The target is a DUF427 domain-containing protein from Aurantimonas.

Target sequence: MSDARTLQTGRYAIDHIRKPVTVYFHDDIIASTDHALLVREEGAEPIYYIPRDRVHTAFFVDSDRGGVPEAKGQAQFWTISAMNRAGQDAAWAYTEPVDELSAVRDHIAFDPTQVRVEVGGPPAGAVEETL

Starting binder sequence: GLSPLEAVRRLQRSYFSESVSTSSAKGQRRLNRKFRRRLRRVLRRFGIEVPEEIARRLSDDADDEAAGASPSEEWHQQADLFRQLLQFLAQNQ

Structure prediction before any mutation:
Amino acid sequence: MSDARTLQTGRYAIDHIRKPVTVYFHDDIIASTDHALLVREEGAEPIYYIPRDRVHTAFFVDSDRGGVPEAKGQAQFWTISAMNRAGQDAAWAYTEPVDELSAVRDHIAFDPTQVRVEVGGPPAGAVEETL
Amino acid sequence: GLSPLEAVRRLQRSYFSESVSTSSAKGQRRLNRKFRRRLRRVLRRFGIEVPEEIARRLSDDADDEAAGASPSEEWHQQADLFRQLLQFLAQNQ
């Protein structure tokens, strides 16, 4: 029985995540949403896709890595740059995703080996009036 | 104790958490005012002076210039303020 929040499409399963999702590059928060997609594919690590308007692109540097994971469509890549650290090609978007992945249009994907993704609410901060 | 850099990072995390459920421009502006006030309090408590550009962005007068901004524009403005402040604090430790 499939989850109503999961779309099966070709070789992919796309989970619609309605919990808070936060993307970290080292100590920097670069994205935050409660509408992430998790794209799963046999033989590959699952990838989180974040709505573009919830990504803080001030951390992005354009990358000349163009082209094509030809199976998924035309991609644009960025390097994430912060605090003297760089994540080469750590973010990308499919400008023309294949039909099977049309749901990821207007989303930015992150390399799971270069970012940390936290799912669920953050712990309450201790930075309050008592500081 | 908690350093100024750590205090601001905790505020940033709280802001990002609260902002995921804020869908209107008015709600986002209200949230931004709340966190700018908290940021000013942290800076005051630790005796930190910031460059004028950052001070201007932390002020209540910034709200008066946001009329017509979309929720996304409001979010990006505040997210960038956090980034700018954290960069300043990290460089001056």

All structures and binding effects described here are computed predictions, and none has been measured.

Q: What does S19A, in the binder's helix 1, do to the starting design?

A: Predicted affinity increases. Serine hydrogen-bonds to target R54, and alanine keeps a link through its backbone, so the hydroxyl appears dispensable. The backbone of binder T22 also bonds to R54, although binder F16 and V20 lose some contact with target S32. This mutant becomes the running best.

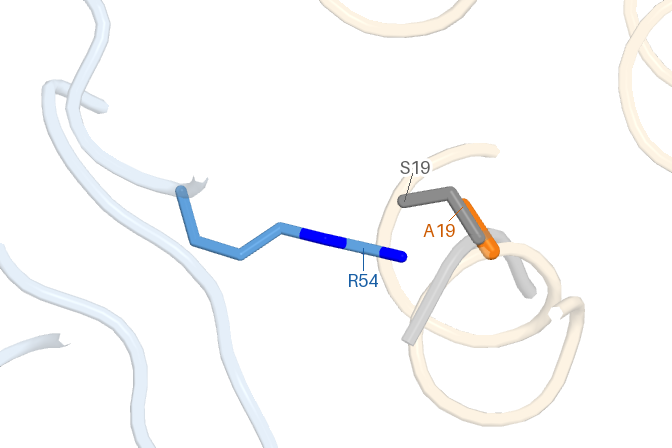
S19A beside target R54, with the old side chain gray, the new one orange and target residues blue. Throughout, dashed lines are the polar contacts of just the one model drawn; a bond that most other predictions lack is treated as absent in the text.

Q: What happens with L11Q, also in helix 1?

A: Predicted affinity is about the same. Leucine only grazes target E128 and glutamine only grazes target L131, suggesting a peripheral position. Binder S72 loses its hydrogen bond to the backbone of target D53. The swap is not kept.

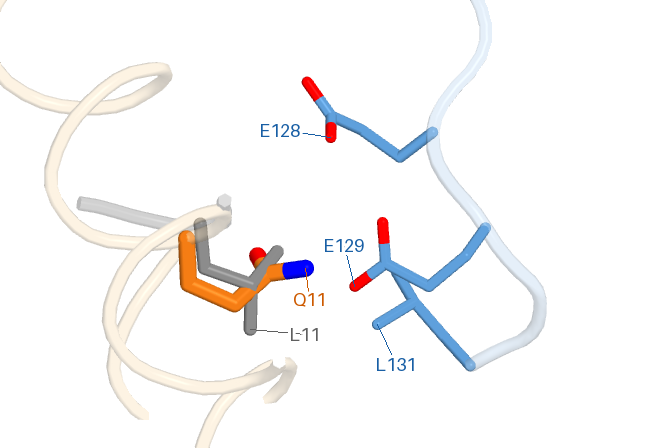
L11Q with target E128, E129 and L131.

Q: How does L86K, in helix 5, fare?

A: Predicted affinity decreases. Leucine brushes target M83, whereas lysine forms a salt bridge with target D28 and hydrogen-bonds to the D27 backbone. Binder R9 trades its own bond to that backbone for a salt bridge with D27, and binder Q12 leaves target I29. The mutant is dropped.

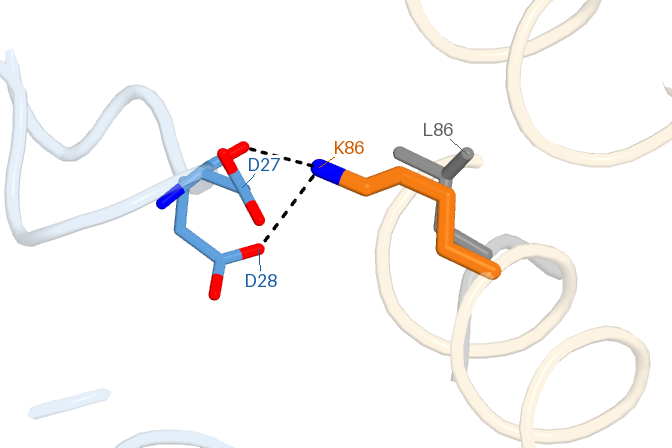
L86K with target D27 and D28.

Q: And L86R?

A: Again, predicted affinity decreases. Arginine makes the same polar links as lysine and also rests against target D27, with the same changes at binder R9 and Q12. Either positive side chain may disturb its neighbors more than the salt bridge repays. L86 stays.

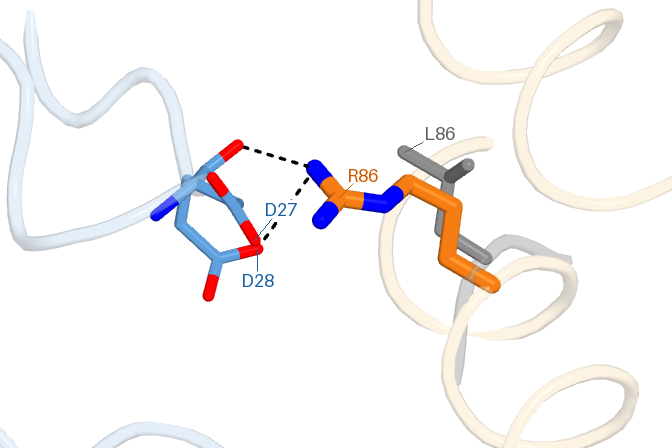
L86R with target D27 and D28.

Q: What follows from F16A/V20A in helix 1?

A: Predicted affinity decreases sharply. Phenylalanine covers target I29 and S32, while A16 touches I29 and bonds to S32 through its backbone. Valine lies against target T33 and D34, while A20 meets P20 and T33 and makes a backbone bond with D34. Binder T22 loses target R54, and binder H76 rearranges. The pair is discarded without showing which swap is responsible.

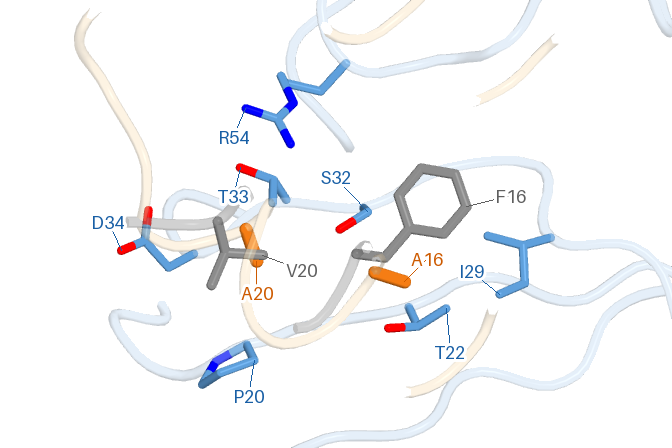
F16A/V20A with target P20, I29, S32, T33 and D34.

Q: What does F16A do alone?

A: It is enough for a large decrease in predicted affinity. The ring's contacts with target I29 and S32 give way to a backbone bond to S32. Binder H76 and R83 also come away from target H56, so the ring may help seat both helices. F16 is retained.

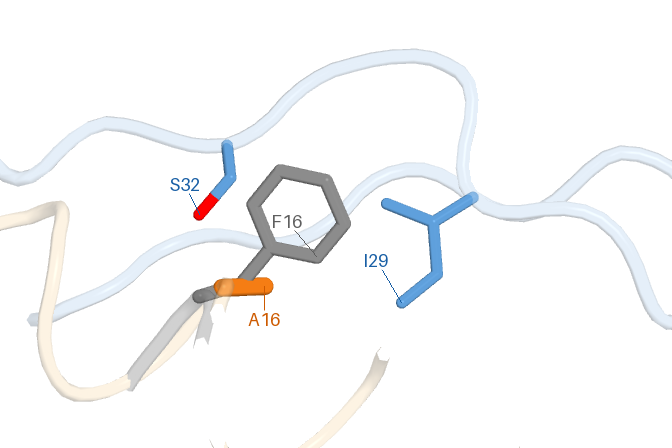
F16A with target I29 and S32.

Q: How about A7E/A19D, both in helix 1?

A: Predicted affinity decreases greatly, and the binder cannot be placed reliably. Beforehand, binder A7 touches target L131 and binder A19 bonds to target R54. Acidic side chains may fit these spots poorly, but without a trustworthy structure the cause is unclear. Neither swap is kept.

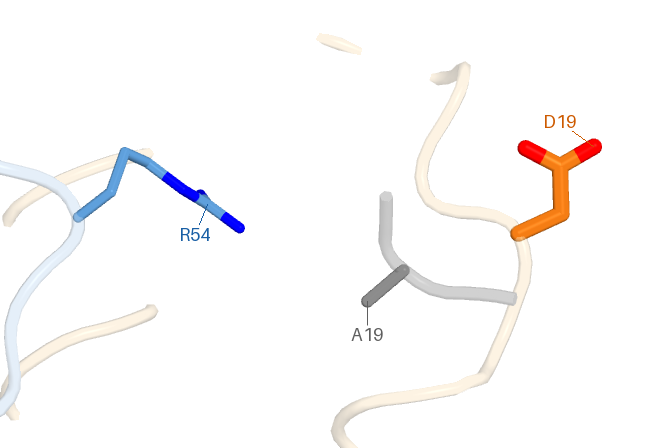
A19D beside target R54.

Q: What comes of S17Y/Q87E, in helices 1 and 5?

A: Predicted affinity increases. Serine hardly reaches target P122, but tyrosine lies across P20, G121 and P122, and aromatic rings often sit well against prolines. Binder position 87 contacts target M83 before and after, while binder R9 gains a salt bridge with target D27. Tyrosine is the plausible contributor, though the swaps are not separated. Both join S19A in the running best.

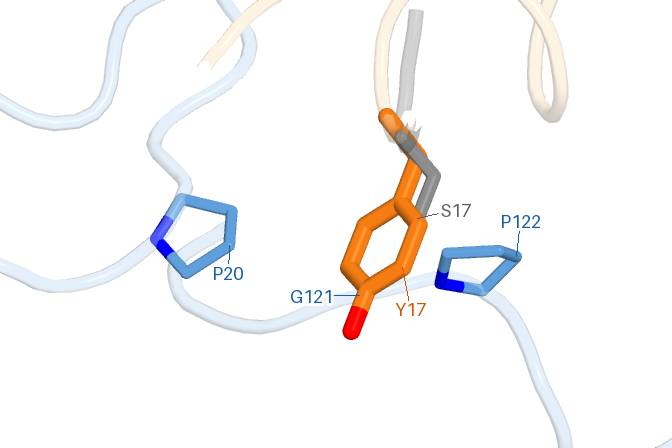
S17Y with target P20, G121 and P122.

Q: What is the effect of V20A by itself?

A: Predicted affinity holds steady. Alanine keeps valine's contact with target T33 and gives up D34, so the extra bulk seems to matter little. The running best keeps valine.

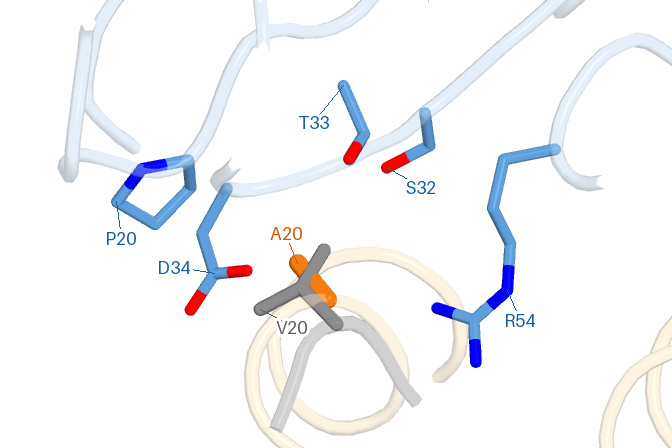
V20A with target P20, S32, T33, D34 and R54.

Q: What does A79L/D80T do in helix 5?

A: It brings a large decrease in predicted affinity. Leucine, like alanine, touches target H56, and threonine loses aspartate's faint contact with target H56 and A58. Binder W75 and R83 both lose H56, and binder T22 loses target R54. Leucine may crowd the site, though D80T could contribute. The pair is dropped.

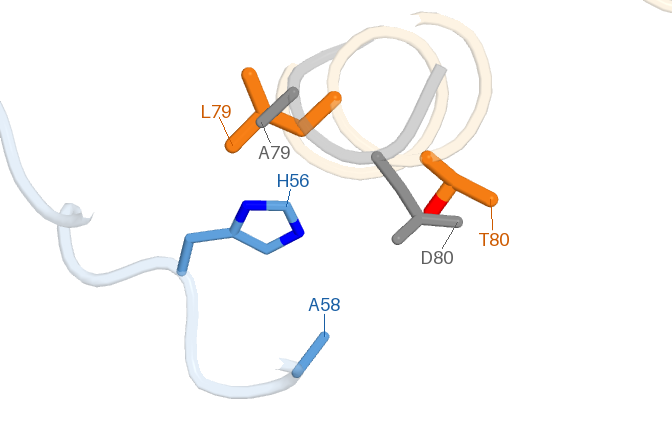
A79L/D80T with target H56 and A58.

Q: What if V20A is combined with A90Y in helix 5?

A: There is no clear change in predicted affinity. Binder A20 touches target P20 and T33 in place of T33 and D34. Tyrosine rests on target M83, which A90 only skims, and binder V42 reaches target L131. These added contacts bring no evident benefit, and the running best stands.

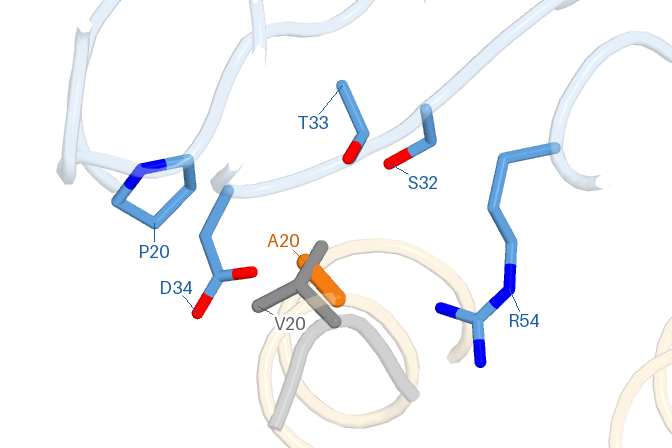
V20A with target P20, S32, T33, D34 and R54.

Q: How does R9K/A79H, in helices 1 and 5, turn out?

A: Predicted affinity decreases steeply. Lysine preserves the salt bridge with target D27 but not arginine's close packing. Histidine keeps alanine's contact with target H56 and adds hydrogen bonds to it and to the target's I29 backbone, yet binder R83 loses H56. That loss also accompanies leucine at 79, hinting at limited room, although neither swap is tested alone. The mutant is set aside.

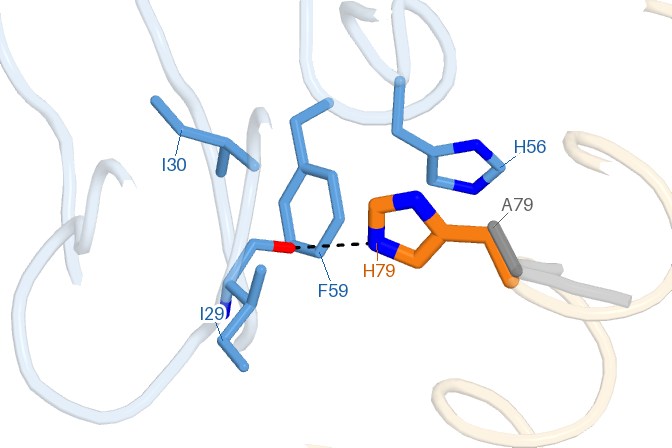
A79H with target I29, I30, H56 and F59.

Q: What about R13M/Y17I in helix 1?

A: The decrease in predicted affinity is large. Arginine lightly touches target Y24, I29, E118, P122 and P123, while methionine settles on P122. Isoleucine keeps P122 but gives up tyrosine's reach to target P20 and G121. Losing the ring, the charge near E118, or both could explain the result. Neither swap carries forward.

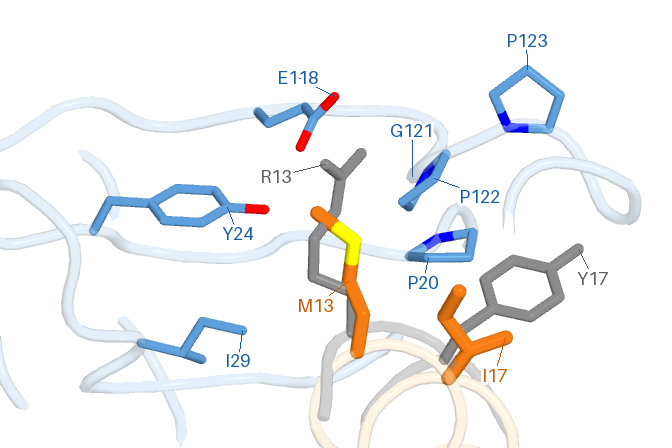
R13M/Y17I with target P20, Y24, I29, E118, G121, P122 and P123.

Q: What does R38K do in helix 2?

A: Predicted affinity stays level. Arginine has no lasting contact with the target, and lysine forms a salt bridge with target E128. An exposed charge pair may gain little over contact with water. R38 remains.

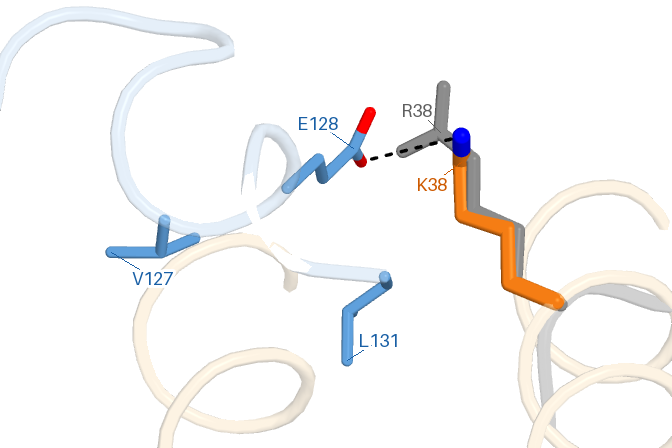
R38K with target V127, E128 and L131.

Q: How does F16Y/E87A, in helices 1 and 5, compare?

A: Predicted affinity decreases. Tyrosine still covers target I29 and S32 and now touches and hydrogen-bonds to H56, but the backbone bond to S32 disappears. Binder H76 loses target H56, and binder S72 loses target D53. A87 only brushes target M83, which glutamate lies against. Either swap could be costly, and both are dropped.

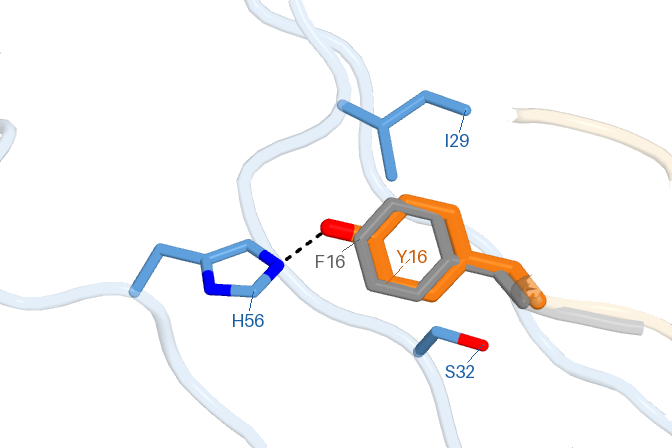
F16Y with target I29, S32 and H56.

Q: And F16L?

A: Predicted affinity decreases by a wide margin. Leucine still meets target I29 and S32 but lacks the backbone bond to S32. As with F16A, binder H76 and R83 lose target H56, suggesting that the ring's size and shape matter beyond its hydrophobicity. Phenylalanine stays.

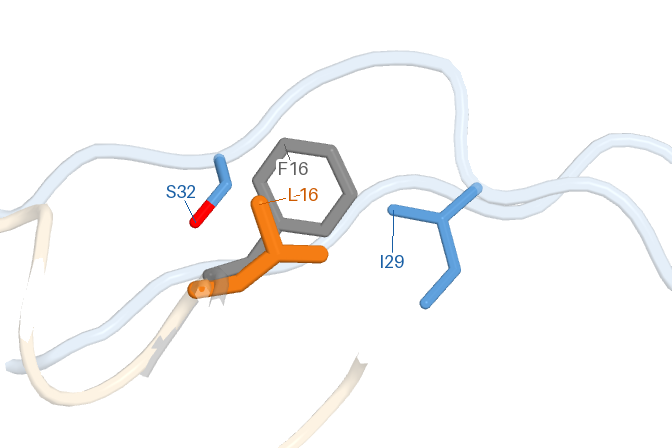
F16L with target I29 and S32.

Q: What happens with R41L in helix 2?

A: Predicted affinity is essentially unchanged. Arginine skims target T130, and leucine makes no lasting contact, so this position seems to contribute little. Binder Y17 picks up target A124 and binder A90 picks up target M83, but the running best is not replaced.

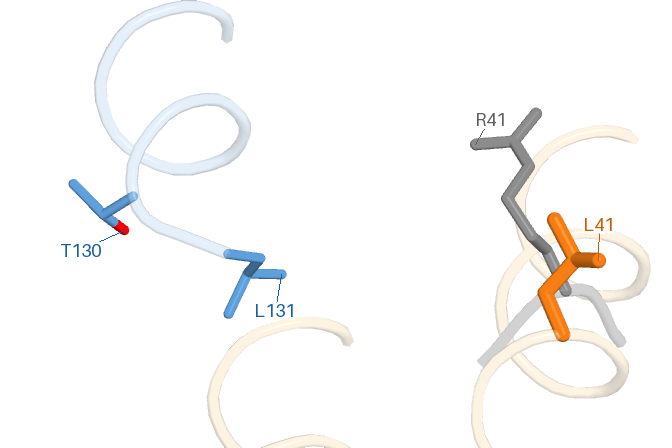
R41L with target T130 and L131.

Q: What does Y17E/W75E, in helices 1 and 5, produce?

A: Predicted affinity decreases drastically, and no dependable binding arrangement emerges. The swaps remove the tyrosine over target P20, G121 and P122 and the tryptophan over target R54, V55 and H56. Glutamate probably cannot replace such broad surfaces, though the separate effects are unknown. The mutant is discarded.

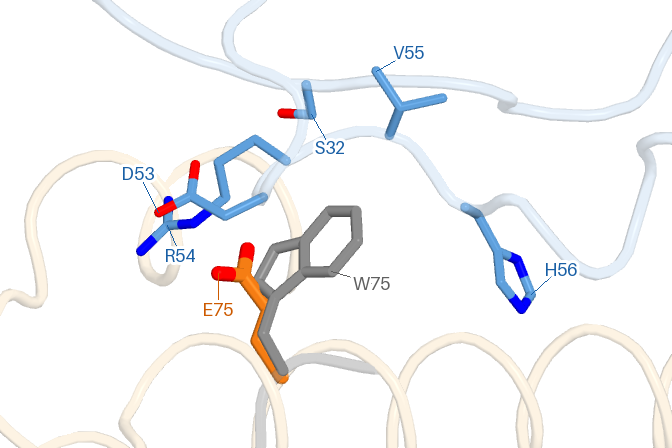
W75E, laid onto the earlier design's pose, with target S32, D53, R54, V55 and H56.

Q: How does W75F/E87Y, in helix 5, fare?

A: A large decrease in predicted affinity follows. Phenylalanine keeps target R54 and H56 but loses tryptophan's contact with V55. Tyrosine retains glutamate's contact with target M83 and also touches and hydrogen-bonds to target D28. Binder A19 and T22 lose their bonds to R54, and binder R83 loses H56. The smaller ring may support this region less well, but E87Y could share responsibility. Neither is kept.

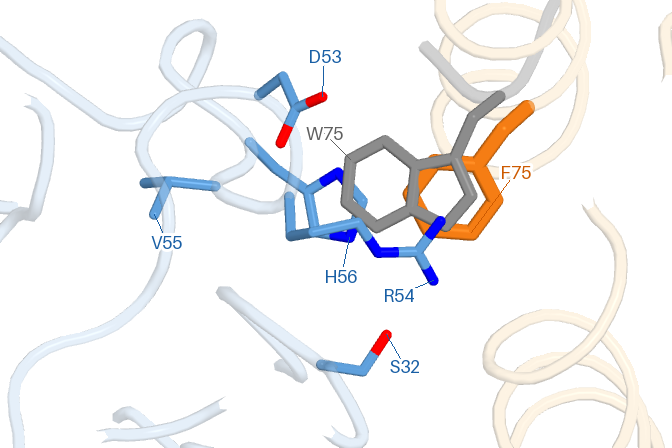
W75F with target S32, D53, R54, V55 and H56.

The best design overall is S17Y/S19A/Q87E, with a confidently modelled interface and a large increase in predicted affinity over the start.

Final binder sequence: GLSPLEAVRRLQRSYFYEAVSTSSAKGQRRLNRKFRRRLRRVLRRFGIEVPEEIARRLSDDADDEAAGASPSEEWHQQADLFRQLLEFLAQNQ

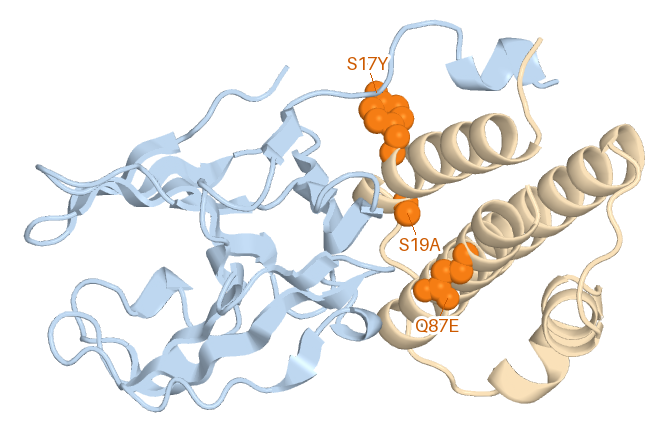
The final complex, with the target pale blue, the binder pale orange and side chains that differ from the start as orange spheres.

The predictions favor a binder that holds this target through helices 1 and 5. In helix 1, the clearest preference is phenylalanine at 16, against target I29 and S32. Alanine is favored at 19, where the backbone bonds to target R54. Paired swaps also point to tyrosine at 17, over the target's prolines, and are consistent with keeping R9 near target D27 and R13 near target E118.

In helix 5, binder W75, H76, A79 and R83 surround target H56, and binder E87 meets target M83. The evidence, again from paired swaps, favors a large aromatic side chain at 75 and a small one at 79. Binder positions 11, 20, 38, 41 and 90 tolerate the swaps tried without a predicted gain.

The predictions argue against smaller side chains at 16, positive charge at 86, and the acidic pairs at 7/19 and 17/75. Above all, they discourage adding a hydrogen bond or salt bridge at the expense of existing contacts with target I29, R54 and H56.